The binder covers a largely helical surface of the Antitoxin Xre/MbcA/ParS-like toxin-binding domain-containing protein from Pseudomonas, where a patch of aromatic and leucine side chains is bordered by lysines and arginines.

Target sequence: MRPVAKSSGGVLSDRQQSRATASLTYRQRLRHLLHLPTETTDQQIHDLIELGFTSNNVRALIDLGVLNTDLQGRLSSGGHSTADESDYVFRIAHILSLAEIFFGDIEKAIRWLSKPKTQFAGKTPFQMLSTSPGTRRVEELLAQGTEGMTL

Starting minibinder, 69 residues: SMTLKEIRQELEELDKAIKEHPEKAEELLDKLMAVQKELAANQEPAEEQDKLANFFFEVVFKIYAAIDA

Structure prediction before any mutation:
């Protein structure tokens, strides 16, 4: 779902070019946060979530302070996270990648994602990520702020 | 490059404009996206940026609501 392009000359508008760049940057940042090769496909990420993330996949998020210590402790023993845990980790990486694009800075993104919002009934955007519907609400907000970027 | 004060002033103008002229929503969206780029590039204190980001999201919501109407 994206706005109809205003340009009629076969040249992408500034908005369309910014959207395309943002989409590419999102894909690269998401894979970087999960310690995955930049060419990793969405199918391969889905398969990895079903198998379960390892400590390597979650290390960057732990270092950024956006995952709780219980998950970190269990993964330190050399196992895989569950599919549900991996999906939660993915939702964090997904939203953080979108927010970093909007704010231009990972630290600004984390700070904004950590503060309560009235549109989320006093929850933080990070707290909304506990469910898929909550994640969609945060995603839609950030996507609107980045030229209606399609994921 | 815009200061946070200038960004706030532009957001206030866009907020007024969408209320008064919802039929211009596509044009106002273009202007709002230019403001987003200025906000993302700004190096001033983070607390003020957070407040302006919240305001930006209020304005973008109104503009998309007008487009969808």
């Amino acid at each position: 779902m994206r706005p109809v392009a205003k340009s009629s000359g076969g040249v992408l508008s500034d908005r369309q070019q910014s959207r395309a760049t943002a989409s590419l940057t999102y894909r690269q940042r998401l894979r970087h946060l999960l310690h995955l090769p930049t060419e990793t496909t969405d199918q391969q990420i889905h398969d990895l979530i079903e198998l379960g993330f390892t400590s390597n996949n979650v290390r960057a998020l732990i270092d950024l302070g956006v995952l709780n210590t219980d998950l970190q402790g269990r993964l330190s023993s050399g196992g895989h996270s569950t599919a549900d845990e991996s999906d939660y980790v993915f939702r964090i990486a997904h939203i953080l990648s979108l927010a970093e694009i909007f704010f231009g800075d990972i630290e600004k993104a984390i700070r904004w994602l950590s503060k309560p919002k009235t549109q989320f009934a006093g929850k933080t955007p990070f707290q909304m990520l506990s469910t898929s519907p909550g994640t969609r609400r945060v995603e839609e907000l950030l996507a609107q702020g980045t030229e209606g970027m399609t994921l | 490059s815009m200061t946070l004060k200038e960004i706030r002033q532009e957001l206030e103008e866009l907020d007024k404009a969408i209320k008064e002229h919802p039929e211009k929503a596509e044009e106002l969206l273009d202007k709002l996206m230019a403001v987003q780029k200025e906000l993302a590039a700004n190096q001033e204190p983070a607390e003020e940026q957070d407040k302006l980001a919240n305001f930006f999201f209020e304005v973008v919501f109104k503009i998309y609501a007008a487009i969808d109407a």

All structures and effects on binding described here came from computation rather than experiment.

At the start, the binder's third helix laid A53, F56 and F57 on the hydrophobic patch formed by target F102, F103, W112, L141 and L142. Its second helix ran from target R15, past G145 and F102, to K108. Target R111, K115 and K117 made up a positively charged rim beside the third helix.

## Design 1: A46E

Binder A46, in the third helix, rested against target R111 and was changed to glutamate. Predicted binding was essentially unchanged, so the starting design remained the current lead. Despite the opposite charge nearby, the glutamate found no lasting contact.

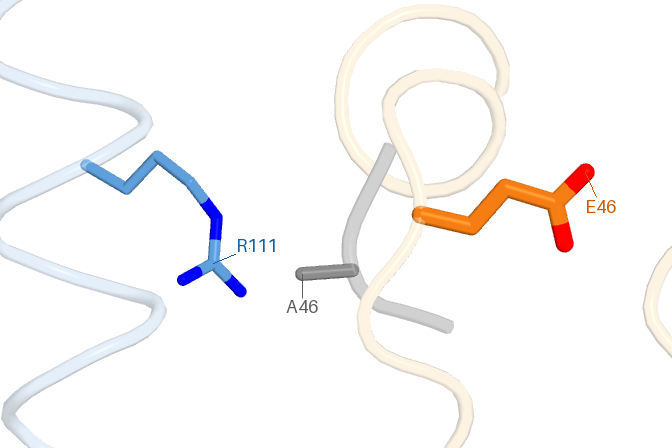
A46E near target R111, with the old side chain in gray, the new one in orange and the target in blue. Each close-up shows one of several predicted models, with close polar atoms joined by dashes; the text counts only contacts that most of the models share.

## Design 2: A40Y and F57W

The backbone of binder A40 hydrogen-bonded to target K108, while binder F57 sat among target F102, W112, L141 and L142. Enlarging both was predicted to diminish binding greatly. The binder could no longer be placed reliably. Tryptophan may have overfilled the hydrophobic site, though the tyrosine could also have contributed.

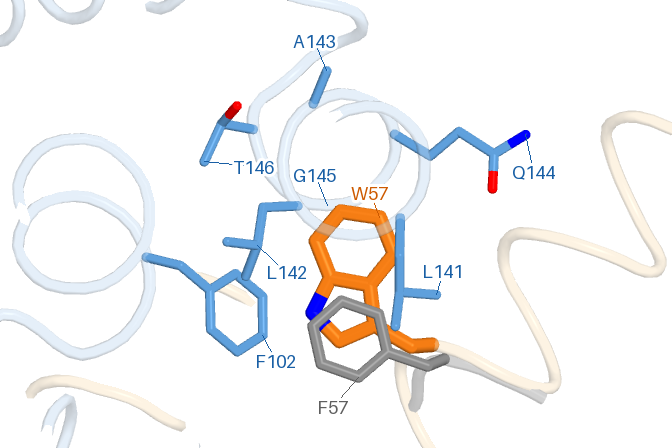
F57W laid onto the earlier design's pose, among target F102, L141, L142 and G145.

## Design 3: N54D and F61K

In the binder's third helix, N54 hydrogen-bonded to target W112, and F61 only grazed target Q144. Changing them to aspartate and lysine was predicted to boost binding, and this became the current lead.

D54 kept the hydrogen bond and added a salt bridge to target K117, while binder D50 gained one to target R111. K61 stayed at the fringe. A better charge match with the rim seems the likely reason, but neither change was tested alone.

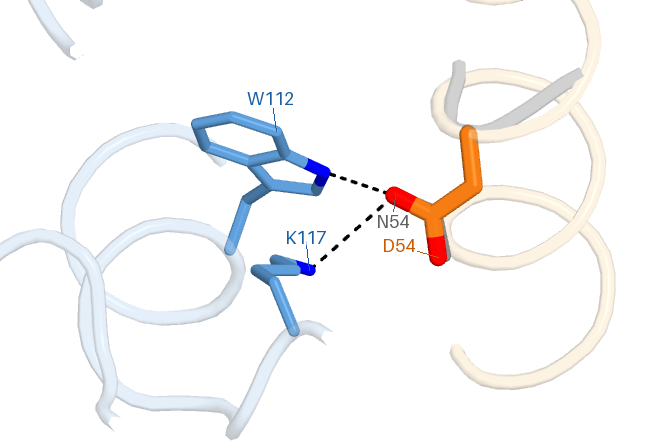
N54D beside target W112 and K117.

## Design 4: F56S

Binder F56, whose ring lay against target F102 and G145, became serine. Predicted binding was sharply reduced. Serine only brushed F102, and binder Q36 lost its hydrogen bond to that residue's backbone. New polar contacts elsewhere apparently could not make up for a ring covering the hydrophobic patch.

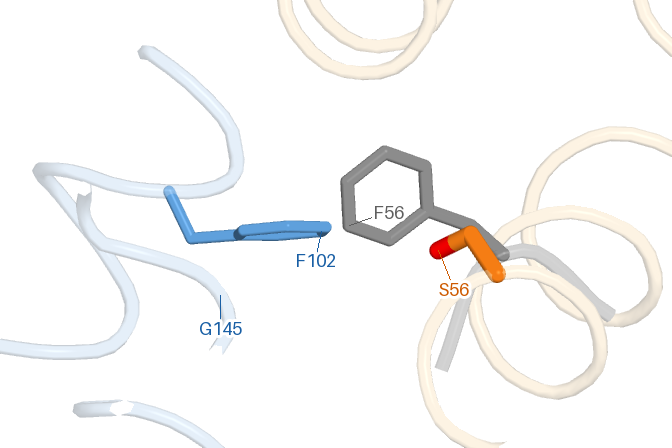
F56S opposite target F102 and G145.

## Design 5: M33L and A53Q

Binder M33 reached from the second helix to target G145 and E147, and binder A53 sat against target F103. Leucine and glutamine in their places were expected to reduce affinity substantially. Both kept the same partners, but the hydrogen bond from binder D54 to target W112 disappeared, along with some packing at the rim. Either new shape may have nudged the third helix out of position.

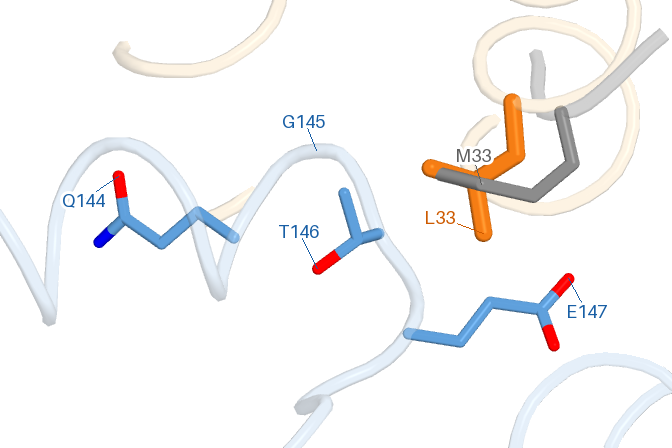
M33L beside target G145 and E147.

## Design 6: A46E and A69S

Glutamate again replaced binder A46 beside target R111, now together with serine at the binder's terminal A69, which had no stable partner. The pair was predicted to be harmless but brought no gain, and was not kept. This time E46 did form a salt bridge with R111. Such an exposed ion pair may only just repay the cost of shedding water.

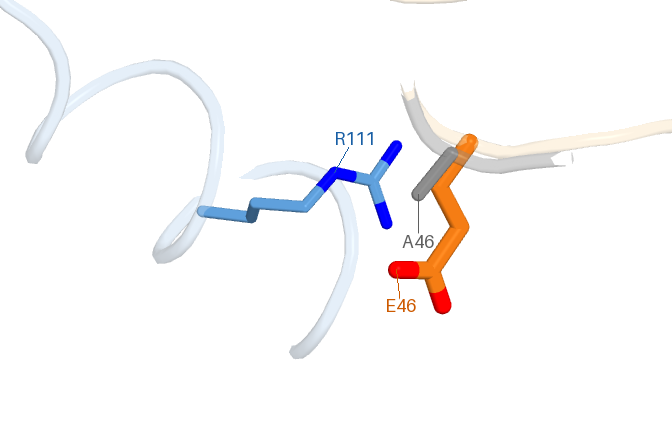
A46E next to target R111.

## Design 7: D54Y

Binder D54, which linked target W112 and K117 through a hydrogen bond and a salt bridge, became tyrosine. This was predicted to be very harmful, and no dependable binding arrangement emerged. Losing the negative charge and forcing a ring into a compact polar site are both plausible causes.

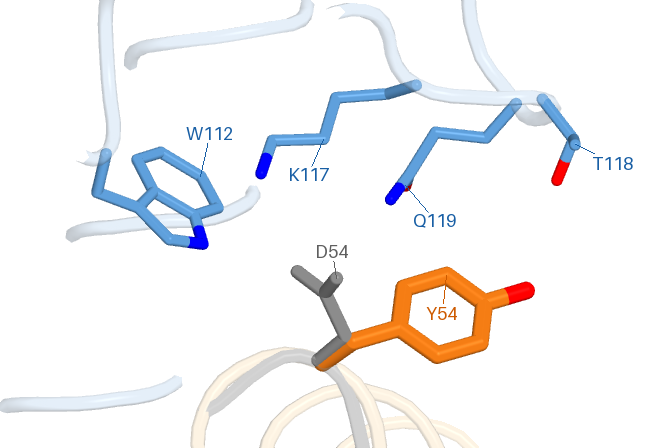
D54Y laid onto the earlier design's pose, near target W112, K117 and Q119.

## Design 8: F57Y and Y64N

Binder F57, in the middle of the hydrophobic patch, gained a hydroxyl, and binder Y64, which leaned on target Q144, became asparagine. Predicted binding was greatly reduced, and the binder's placement became uncertain. Burying an unpaired hydroxyl is costly and could explain this, as could removing the ring at 64.

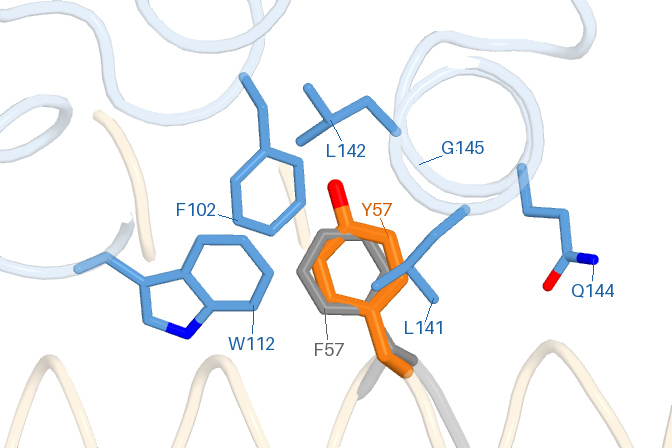
F57Y among target F102, W112, L141 and L142.

## Design 9: E47D

Binder E47, early in the third helix, had no persistent contact with the target and was shortened to aspartate. The change was expected to enhance affinity, and it joined N54D and F61K in the current lead.

D47 formed a salt bridge with target K115, and binder D50 settled against target W112. Since the charge was the same, the gain probably came from geometry, with the shorter, less flexible side chain holding its carboxylate where the lysine could meet it.

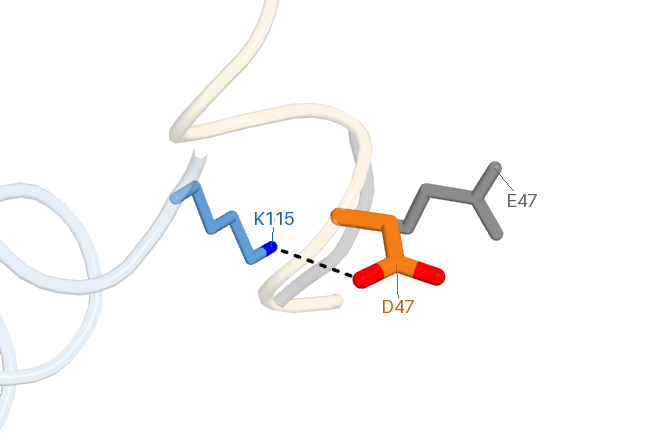
E47D beside target K115.

## Design 10: D30N and A46R

Binder D30, salt-bridged to target R15, became asparagine, and binder A46, next to target R111, became arginine. Together they were predicted to diminish binding. N30 made only glancing contact with target V11 and R15, while R46 still lay against R111. Both changes made the binder less negative opposite an arginine, so either could have weakened the attraction.

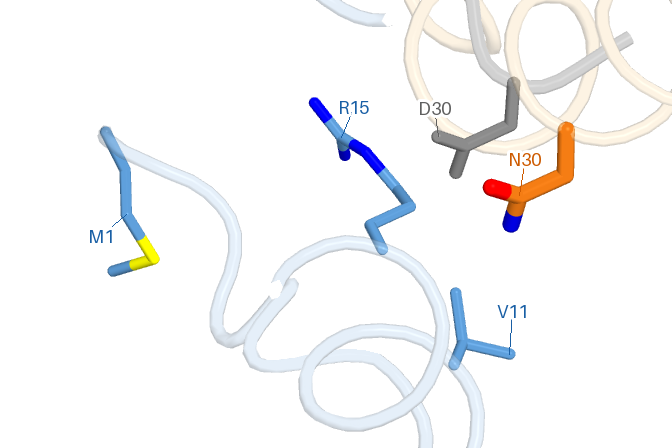
D30N near target M1, V11 and R15.

## Design 11: K61I

Binder K61, which skimmed target Q119 and Q144, became isoleucine. Predicted binding was reduced. The isoleucine reached target L141, but binder D50 lost its contact with target W112. This edge position may prefer a polar side chain, though the contacts give no clear explanation.

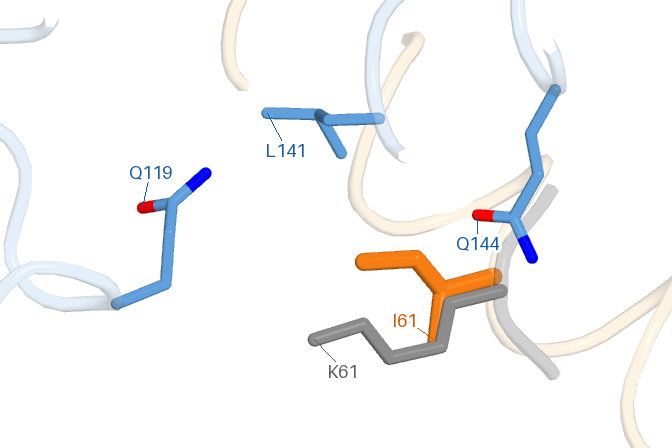
K61I near target Q119, L141 and Q144.

## Design 12: K61Q and Y64R

The binder's peripheral K61 became glutamine, and arginine replaced its Y64, which rested on target Q144 and hydrogen-bonded to the backbone of target G148. Predicted binding was about unchanged, and the current lead stayed.

Q61 met target L141, while R64 kept the Q144 contact and hydrogen-bonded to the backbone of target Q144 and T146. Arginine's long stem and polar tip may have stood in for tyrosine's ring and hydroxyl.

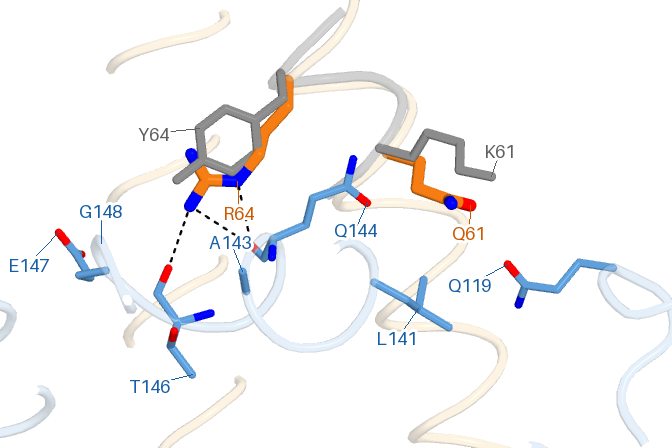
Y64R and K61Q with target L141, Q144, T146 and G148.

## Design 13: A46F and K61R

Phenylalanine replaced binder A46 against target R111, and arginine replaced binder K61 near target Q119 and Q144. The combination was predicted to be harmful.

F46 contacted target R111 and W112, and binder D50 lost its hold on both, gaining a salt bridge to target K117 instead. R61 remained loosely engaged. The ring may have displaced D50, although its effect was not isolated.

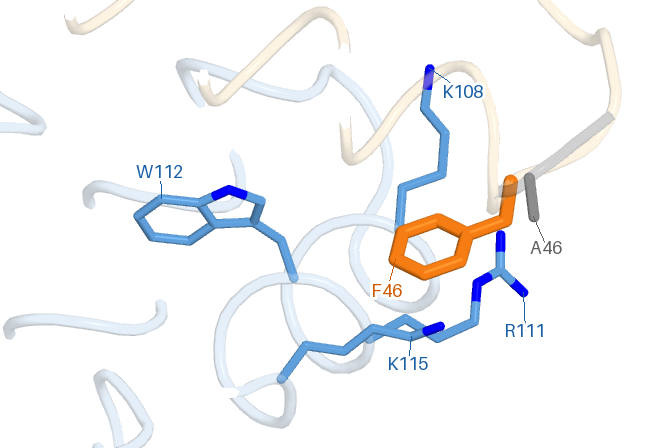
A46F among target K108, R111, W112 and K115.

## Design 14: D54F

Binder D54, the partner of target W112 and K117, became phenylalanine. This was expected to reduce affinity severely, and the complex could not be modelled with confidence. Phenylalanine can form neither of aspartate's polar bonds. Taken with D54Y, the result suggests that this site suits a small polar group, despite the neighboring tryptophan.

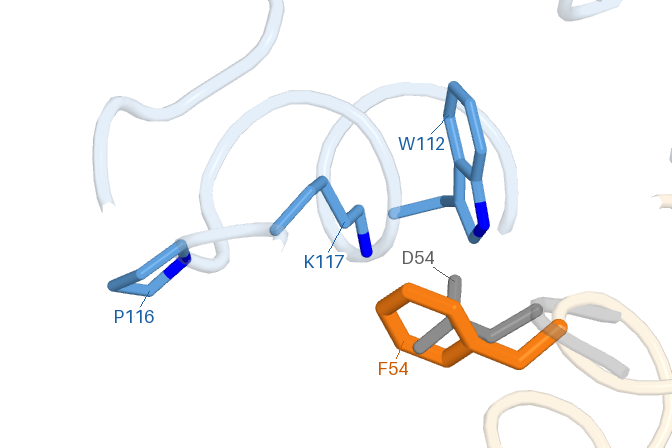
D54F near target W112, P116 and K117.

## Design 15: L29G

Binder L29, which lay along target R15 from the second helix, became glycine. The change was predicted to diminish binding strongly. The R15 contact vanished, while binder Q49 gained a hydrogen bond to target R111. Leucine probably supported the arginine's nonpolar stem, and glycine's flexibility may also have loosened the helix.

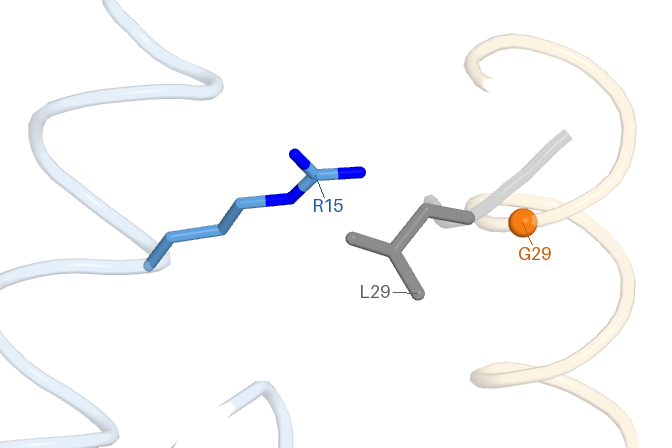
L29G opposite target R15.

## Design 16: Q36H and L39W

Binder Q36 lay against target F102 and hydrogen-bonded to its backbone, whereas binder L39 hardly reached target K108. With histidine and tryptophan there, predicted binding was much reduced.

H36 preserved the glutamine's interactions, and W39 reached target F102 and F103. However, the backbone hydrogen bond from binder A40 to target K108 was lost, as were the contacts of binder M33 and D50 with target G145 and W112, respectively. The added bulk may have wedged the surfaces apart.

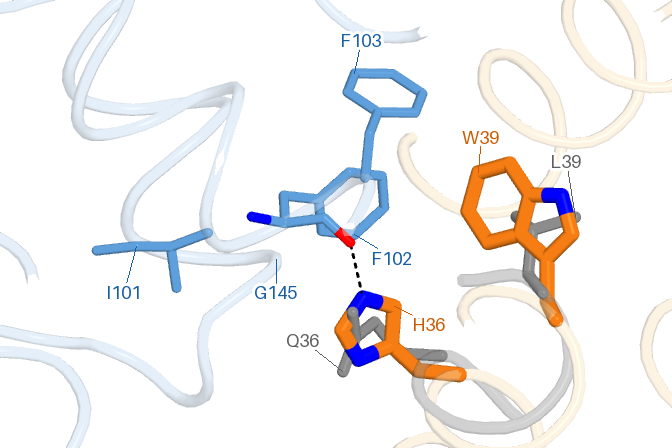
Q36H and L39W by target I101, F102, F103 and G145.

## Design 17: A53G and F57W

Binder A53, against target F103, lost its methyl group, while binder F57 in the hydrophobic patch grew to tryptophan. The pair was predicted to be highly harmful, leaving no trustworthy placement. As in design 2, tryptophan may have been too large, and a glycine in mid-helix could have added its own penalty.

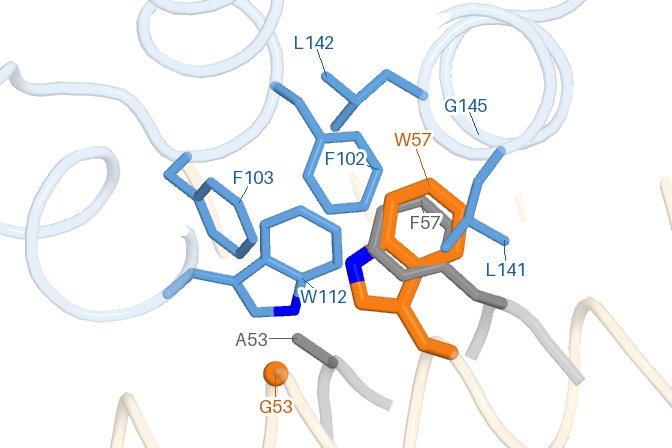
F57W and A53G among target F102, F103, W112, L141 and L142.

## Design 18: M33I and Y64F

Binder M33, spanning target G145 and E147, became isoleucine, and binder Y64 lost the hydroxyl that bonded to the backbone of target G148. These changes were expected to reduce affinity markedly.

I33 contacted target R15 in place of its former partners, and F64 lay against target Q144 and E147 without the hydrogen bond. The loss of methionine's reach, of the hydroxyl, or of both probably weakened the hold on this stretch of the target.

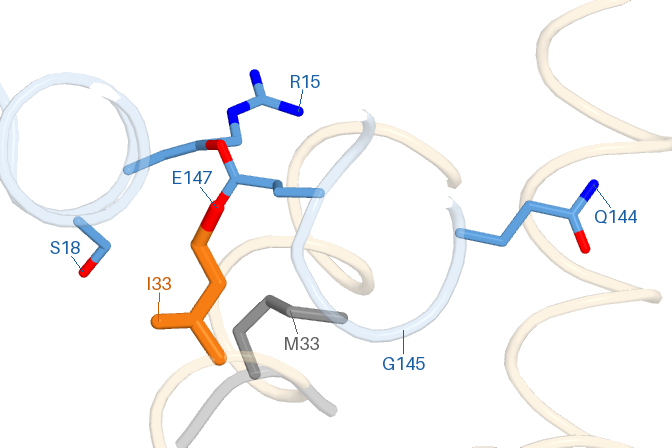
M33I with target R15, S18, G145 and E147.

## What this target wants from a binder

Design 9 was the best overall. It carried E47D, N54D and F61K, and its predicted binding was greatly improved over the start, with a confidently modelled interface.

Final sequence: SMTLKEIRQELEELDKAIKEHPEKAEELLDKLMAVQKELAANQEPADEQDKLADFFFEVVKKIYAAIDA

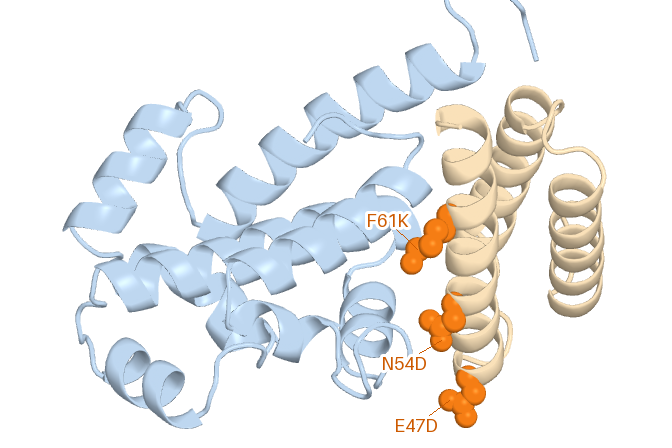
The whole final complex, with the target in pale blue, the binder in pale orange and the side chains changed by E47D, N54D and F61K as orange spheres.

The predictions favor a closely fitted hydrophobic center, with phenylalanines at binder positions 56 and 57 and a small alanine at 53. On the second helix they favor leucine at 29 and acids at 26 and 30 around target R15, methionine at 33 and glutamine at 36. Among these, only positions 29 and 56 were tested singly, and 26 was never changed.

Along the basic rim, they favor aspartates at binder positions 47, 50 and 54, paired with target R111, K115 and K117. At the far edge, a polar residue suited binder position 61, and 64 appeared to want a side chain that both rests on target Q144 and hydrogen-bonds to the nearby backbone.

They argue against aromatic rings at binder position 54 and against trimming 29 or 56. Less directly, they also disfavor enlarging 57 or adding large side chains at 39, 40 or 46. Extra contacts did not improve predicted binding when they came at the expense of the aspartates' fit along the rim.